A lone tryptophan sits in a loop of this binding site, which is otherwise built mostly from helices. The target is a type II toxin-antitoxin system RelE/ParE family toxin from Bacillaceae.

Target sequence: MEEQYHRDWLAKDLPRIYRQLYQASAVSDPETAFHQLLQQLEQEIERLKRSPYQASKPLQHGRLAAQGYYACKWFSSPHIRGAKGAKPDMRLIYKYNEDHTCIYLKAVGFRHEPPPIYDEGEQRSDAFE

The starting design was a 71-residue minibinder: MELTKEEKKVLKKFPKKEAEKFEEIKKGFTKKEYYDFIEEVLKESAENGMTLSEVIILVRIAKRLYKESKK

Predicted structure:
């Protein structure tokens, strides 16, 4: 399956994540954390390519939902996963083309860090149509 | 430090001036210089249409060089 990225994915989203890891007081080694996060992201994208019919939940609101986007969700750290009531902190906004030969990777980021990644995704160009 | 064939191939896709900056890490970067360099690598990767897998390789090379420079 072919991968397509919005230009801001590398130009804005990854640099923002890197900066946010350095700013997080709970992160003692932000270089290692960033490398691990990039590997997690690669693994999640490969899983989505391998199993395109295993649903993430479709987005429910706004322009992204109207355009058929999904959110892939995961924990950036096992320490967060172990916390009571914890929710996945990472979001990848994506969709497939009609015949599932391509995945479009619209935006990636932390769920609660400003600016909200869903708002960033809504401002970006759509794909495939 | 020895680069694999794959690492050399990815560096050749990167602009020559930027790829040469990886050698400067060996001479010793401060933590701030290293941080600024990784941000530059990400932005240059975007301008050159690099894939996520290629970016991971570039970041791995830089991290390895940085750690070795501190020995």
């Amino acid at each position: 399956m072919e991968e397509q990225y919005h230009r801001d994915w590398l130009a804005k989203d990854l640099p923002r994540i890197y900066r946010q890891l350095y700013q997080a007081s709970a992160v003692s080694d932000p270089e290692t954390a960033f490398h691990q996060l990039l590997q997690q992201l690669e693994q999640e994208i490969e899983r989505l390519k391998r199993s395109p019919y295993q649903a993430s939940k479709p987005l429910q609101h706004g322009r992204l939902a109207a355009q058929g986007y999904y959110a892939c969700k995961w924990f950036s750290s096992p320490h967060i996963r172990g916390a009571k009531g914890a929710k996945p902190d990472m979001r990848l906004i994506y969709k497939y083309n009609e015949d599932h030969t391509c995945i479009y990777l619209k935006a990636v980021g932390f769920r609660h860090e400003p600016p909200p990644i869903y708002d960033e995704g809504e401002q970006r160009s759509d794909a495939f149509e | 430090m020895e680069l694999t064939k794959e690492e050399k191939k990815v560096l050749k896709k990167f602009p020559k001036k930027e790829a040469e900056k990886f050698e400067e890490i060996k001479k010793g970067f401060t933590k701030k210089e290293y941080y600024d360099f990784i941000e530059e690598v990400l932005k240059e990767s975007a301008e050159n249409g690099m894939t996520l897998s290629e970016v991971i390789i570039l970041v791995r090379i830089a991290k390895r060089l940085y750690k070795e420079s501190k020995k």

All structures and binding changes here came from a prediction model, and none was measured in the lab. The binder initially met the target with its third and fourth helices, and each step applied one or more swaps to the best design so far.

## Step 1: Y35R

Applied to this binder, Y35R was predicted to benefit binding, and it was kept. On the binder's third helix, Tyr35 had rested against target Tyr18, Arg19 and Tyr22. Arginine held on to both tyrosines, while binder Glu39 picked up target Arg19. That pairing of opposite charges may have contributed.

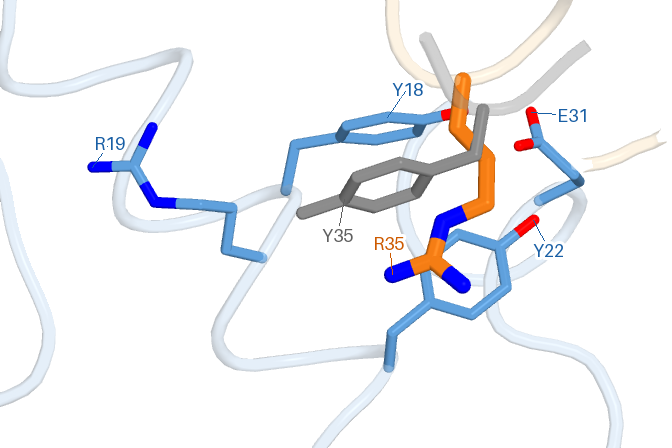
Y35R, with the old side chain in gray, the new one in orange, and target Tyr18, Arg19, Tyr22 and Glu31 in blue. In every panel, a dashed line is a polar contact in that particular model; the text follows the consensus of the predictions, so the two can differ.

## Step 2: E39L+L42P

The model said E39L+L42P strengthened the interface, and both swaps were carried forward. Binder Leu39 gave up the salt bridge to target Arg19 but added Pro15, a suitably nonpolar partner. Binder Pro42 kept target Leu14 and Pro15 and released Phe34, which binder Ile38 now reached. Binder Arg35 also formed a salt bridge with target Glu31. The helix may have settled differently, though neither swap could be credited alone.

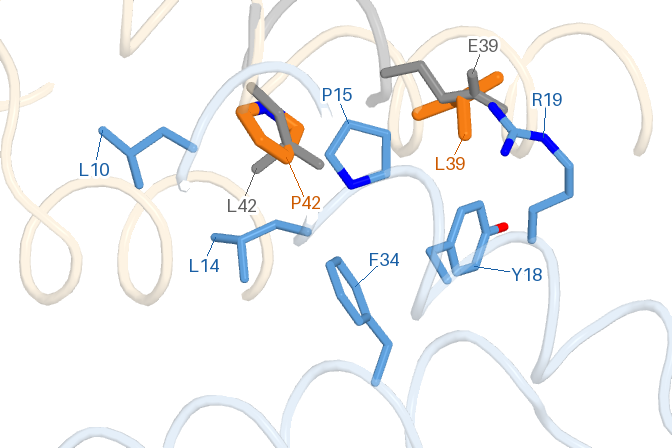
E39L+L42P beside target Leu14, Pro15, Tyr18, Arg19 and Phe34.

## Step 3: E24D+P42L

E24D+P42L seemed to hurt predicted binding and was dropped. Position 24, on the binder's second helix, made no lasting target contact either way. Binder Leu42 regained target Phe34, but binder Ile38 lost it and Arg35 lost its salt bridge. The larger residue at 42 may have disturbed its neighbours' fit.

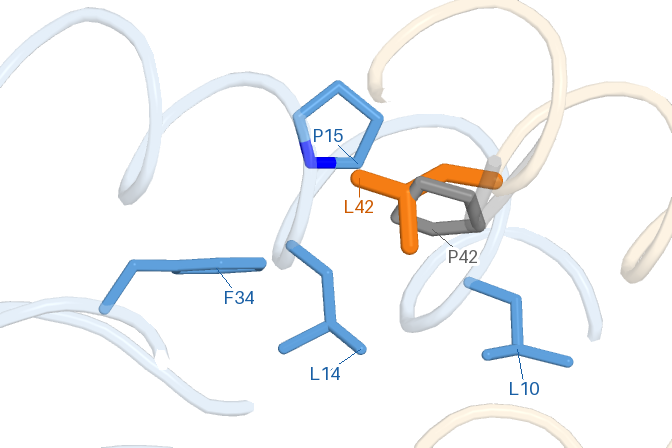
P42L beside target Leu10, Leu14, Pro15 and Phe34.

## Step 4: V10A+K43Q+R60G

V10A+K43Q+R60G was predicted to improve binding and gave the new best design so far. Binder position 10, on the first helix, had no steady target contact. Binder Lys43 had only grazed target Leu10 and Ala11, whereas glutamine lay against Pro15. Gly60, on the binder's fourth helix, largely let go of target His35, which gained a backbone hydrogen bond with binder Ile56. Binder Leu52 also reached target Leu38. The three contributions could not be separated.

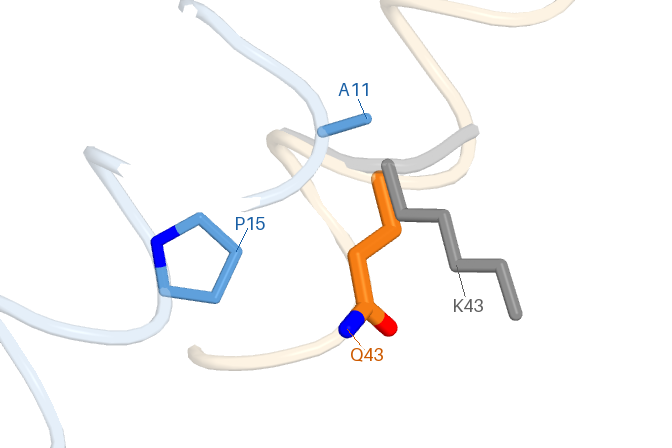
K43Q beside target Ala11 and Pro15.

## Step 5: L39N+Q43R

In the model, L39N+Q43R left the interface about as strong, and it was not adopted. Binder Asn39 kept target Tyr18 but lost Pro15, which binder Arg43 only brushed. Those two contacts with the proline were apparently dispensable here.

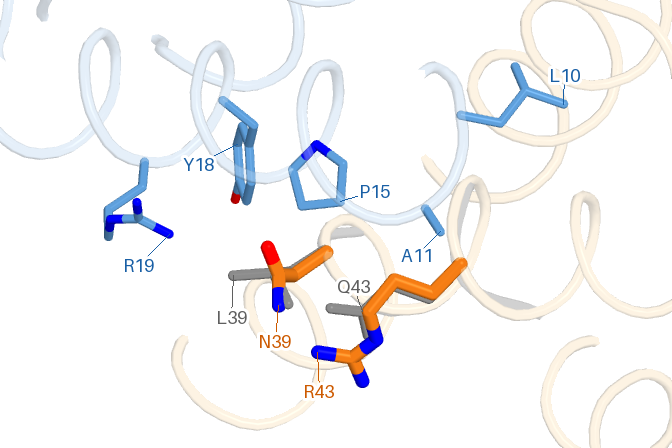
L39N+Q43R near target Ala11, Pro15 and Tyr18.

## Step 6: L52F

L52F appeared to harm modelled binding and was set aside. Binder Leu52 had nestled among target Trp9, Leu38, Leu41 and Glu42. Phenylalanine added packing against Tyr5, Leu14 and Ile45, but the salt bridge to target Glu31 and a hydrogen bond to Thr32 disappeared as other polar contacts formed. The ring may have shifted the whole binder.

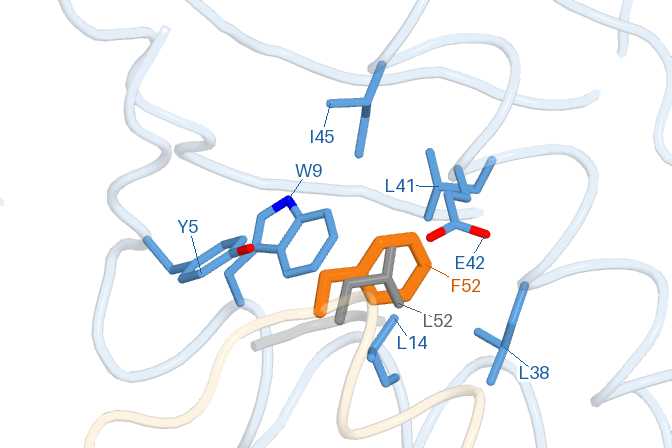
L52F among target Tyr5, Trp9, Leu14, Leu38, Leu41 and Ile45.

## Step 7: Q43N+G60P

Q43N+G60P was predicted to be highly detrimental and was rejected. Binder Gln43 had touched target Pro15 and binder Gly60 had skimmed His35, but the variant could not be placed reliably. Proline may have disrupted the fourth helix, although there were no dependable contacts to confirm it.

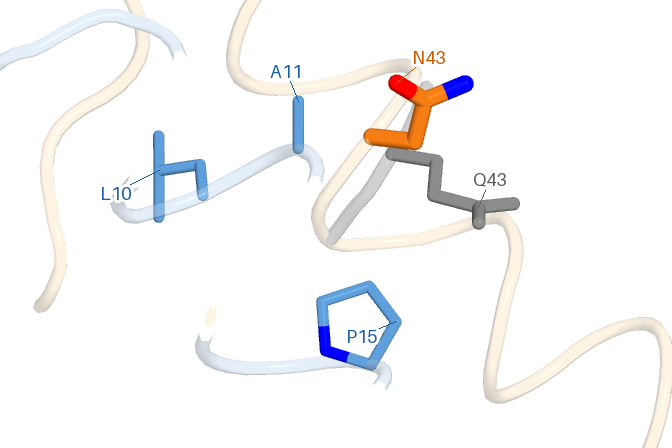
Q43N with target Leu10, Ala11 and Pro15.

## Step 8: A46W+V59L

The model said A46W+V59L greatly weakened the interface, so neither swap stayed. Binder Ala46 had fitted against Leu10 and Ala11 in the target's loop, and tryptophan traded Ala11 for Arg7. At binder position 59, leucine kept target Phe34 but lost His35. Either spot may have lacked room for more bulk.

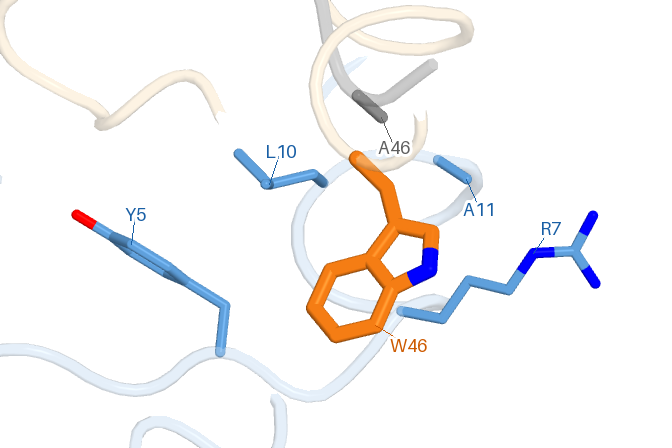
A46W beside target Tyr5, Arg7, Leu10 and Ala11.

## Step 9: R35K+V55I

R35K+V55I seemed not to matter for predicted binding and was not kept. Binder Lys35 lay against target Tyr22 instead of pairing with Glu31, and binder Ile55 firmed up a marginal contact with target Leu10. A new salt bridge from binder Lys67 to target Asp29 may have offset the lost one.

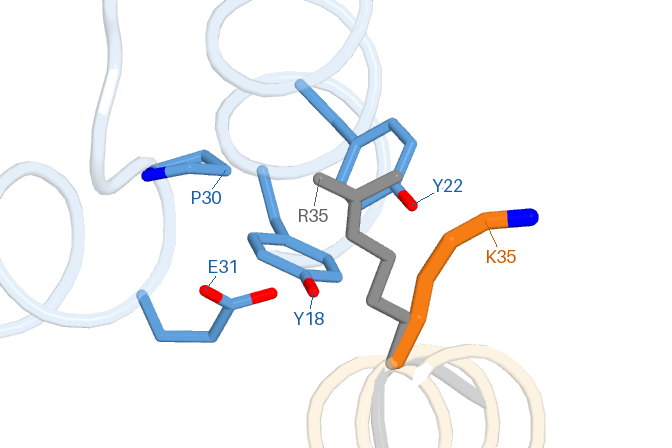
R35K near target Tyr18, Tyr22 and Glu31.

## Step 10: R35I+L52R+K67Y

R35I+L52R+K67Y was computed to be severely detrimental and was discarded. No trustworthy arrangement of the complex emerged. The swaps removed the binder's charged partner for target Glu31, replaced a lysine near target Asp29, and put a charge where binder Leu52 had occupied a largely hydrophobic pocket. That last change was a plausible cause but was never isolated.

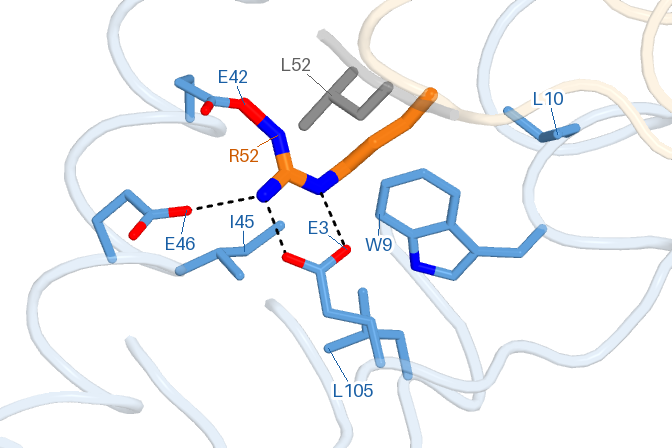
L52R with target Trp9, Leu10, Glu42 and Ile45.

## Step 11: Y34F+P42L

According to the model, Y34F+P42L weakened the interface, and it was dropped. Binder Phe34 touched target Glu31 as the tyrosine had. Binder Leu42 again reached target Phe34, and binder Arg35 again lost its salt bridge. The repeat of step 3 pointed toward P42L, though it had a companion swap both times.

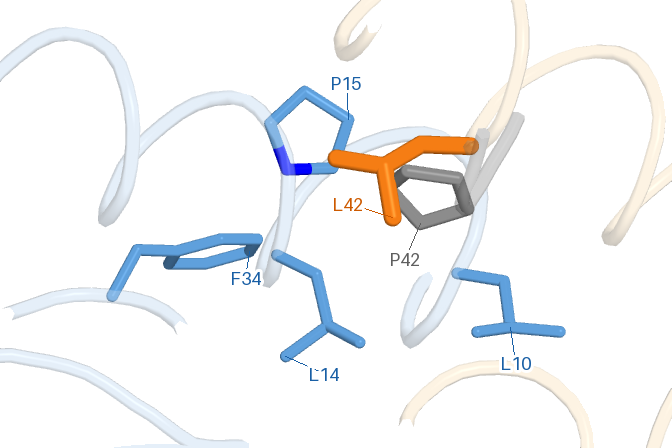
P42L near target Leu14, Pro15 and Phe34.

## Step 12: P42V+K63R

P42V+K63R looked harmful to predicted binding and was not retained. Binder Arg63 preserved the lysine's hydrogen bond to target Thr32. Binder Val42 exchanged target Leu14 for Phe34, which binder Val59 lost, making position 42 the likelier source of trouble.

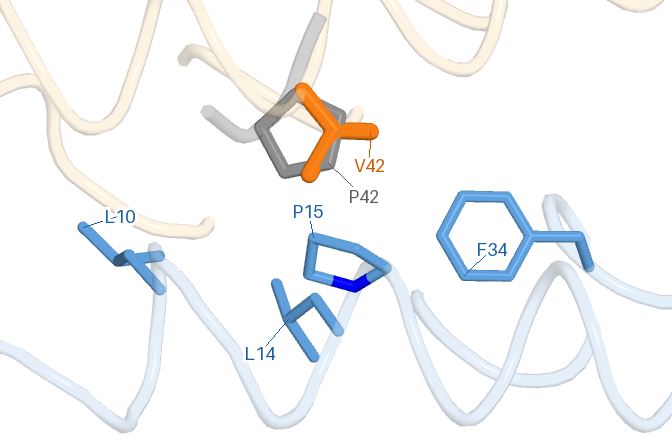
P42V beside target Leu14, Pro15 and Phe34.

## Step 13: R35K+I38F+I56K

Applied together, R35K+I38F+I56K was predicted to impair binding and was rejected. Binder Lys35 left target Glu31 for Tyr18 and Tyr22, while binder Phe38 spread onto Glu31. Binder Lys56 gained a salt bridge to target Glu42 but lost the backbone hydrogen bond with His35. The new charge pair evidently did not outweigh the other changes.

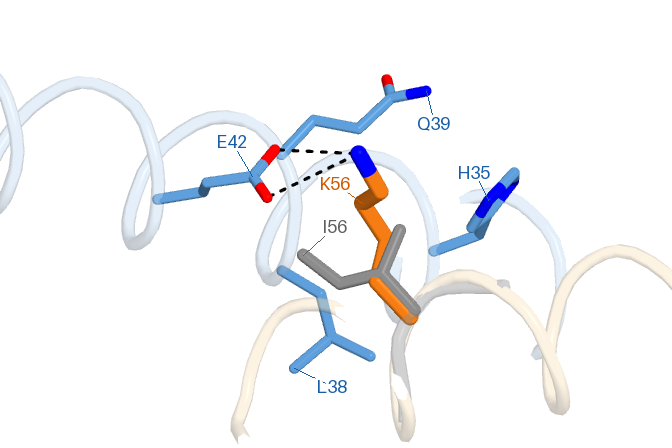
I56K beside target His35, Leu38, Gln39 and Glu42.

## Step 14: R35V+P42Y+K63N

The model showed a much weaker interface for R35V+P42Y+K63N, which was discarded. Binder Val35 could not form a salt bridge with target Glu31, and binder Asn63 lost the hydrogen bond to Thr32. Binder Tyr42 took over target Phe34 from Ile38. Crowding and lost polar contacts may have compounded each other.

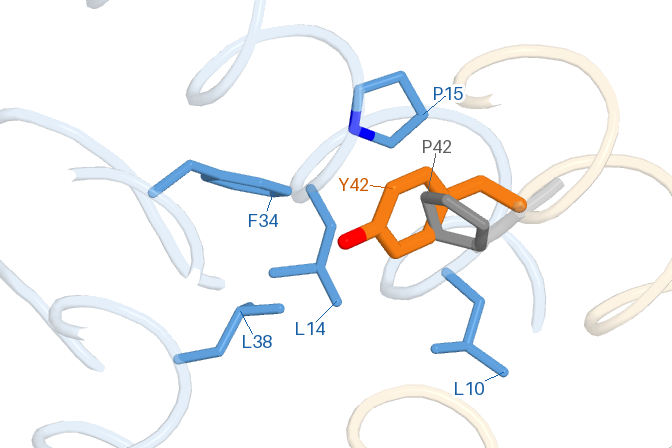
P42Y among target Leu14, Pro15, Phe34 and Leu38.

## Step 15: L39M+S53Y+V59F

L39M+S53Y+V59F seemed to hurt computed binding badly and was dropped. Binder Met39 lost target Tyr18, binder Tyr53 forfeited serine's hydrogen bond to target Glu42, and binder Phe59 traded target His35 for Leu38. Two new rings may have been too much for the fourth helix to pack closely.

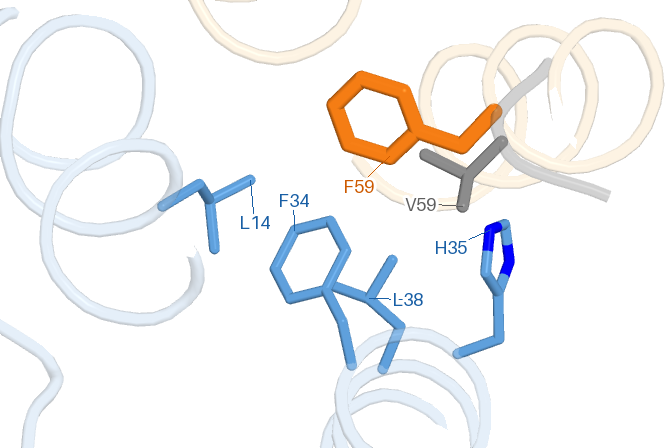
V59F beside target Leu14, Phe34, His35 and Leu38.

## Step 16: V55I

On its own, V55I was predicted to be neutral and was not adopted. Binder Val55 had lightly brushed target Leu10, Leu14 and Leu38, and isoleucine settled against Leu10 without clear benefit. This suggested that R35K had also been roughly neutral in step 9.

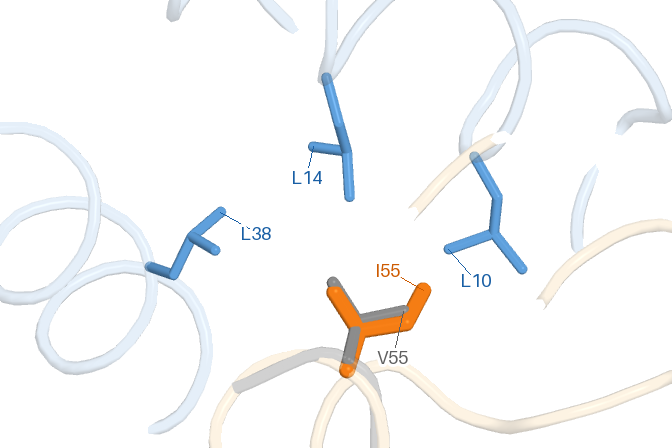
V55I near target Leu10, Leu14 and Leu38.

## Step 17: R35Y

The model said R35Y weakened the interface, so arginine stayed. The restored tyrosine returned to target Tyr18, Arg19 and Tyr22 at the cost of the Glu31 salt bridge. Since lysine had been tolerated without that bridge, a flexible, positive side chain may have mattered more than the particular pairing.

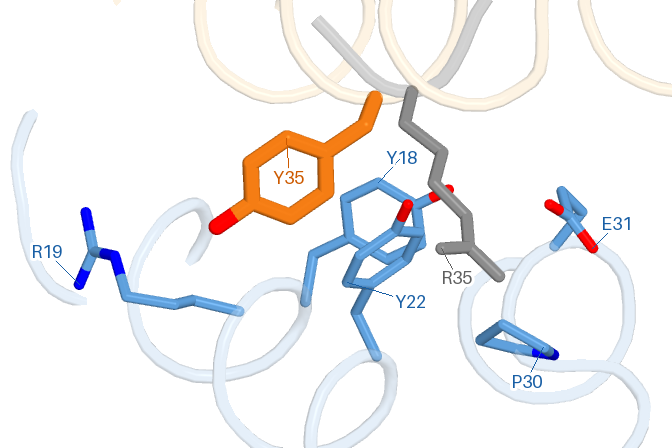
R35Y beside target Tyr18, Arg19, Tyr22 and Glu31.

## Step 18: I38M+I56H+V59N

I38M+I56H+V59N appeared to reduce predicted binding and was not kept. Binder Met38 lost target Phe34, while binder His56 and Asn59 made hydrogen bonds to target Glu42 and His35, respectively. These may not have repaid the cost of burying polar groups around target Leu38.

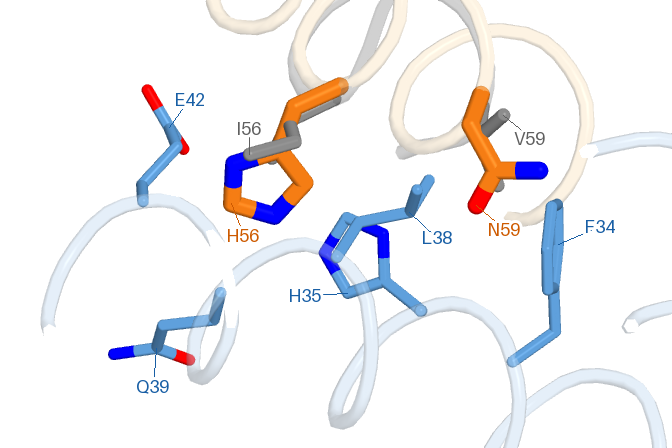
I56H+V59N near target Phe34, His35, Leu38 and Glu42.

## What the predictions favored

The best design overall came from step 4, carried V10A+Y35R+E39L+L42P+K43Q+R60G, and was predicted to bind far better than the start.

Final sequence: MELTKEEKKALKKFPKKEAEKFEEIKKGFTKKEYRDFILEVPQESAENGMTLSEVIILVGIAKRLYKESKK

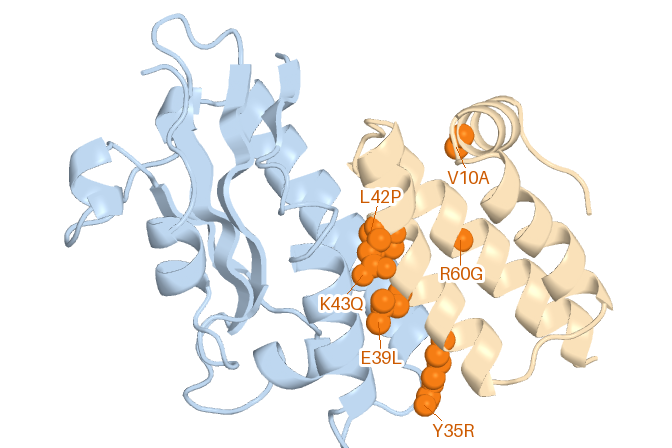
The final complex, with the target in pale blue, the binder in pale orange and the side chains that differ from the start as orange spheres.

The predictions favored a nonpolar core of modest-sized side chains. On the binder's third helix, Ile38, Leu39 and Pro42 covered target Leu14, Pro15, Tyr18 and Phe34, while small Ala46 met the target's loop. On the fourth, Leu52 sat by target Trp9, and Ile56 and Val59 followed the target helix from Phe34 to Glu42. Polar binder residues complemented this core: Ser53 bonded to target Glu42, Lys63 to target Thr32, and Arg35 to target Glu31. Binder positions 39, 43 and 55 tolerated some change, as did 35 when it stayed positive.

The models argued against phenylalanine at binder position 52 and tyrosine at 35, each tested alone. Combined swaps also suggested keeping Pro42 and avoiding bulk at 46, 53 and 59, charge at 52, polar residues at 56 and 59, and proline at 60. A larger side chain that added contacts locally often cost others across the predicted interface.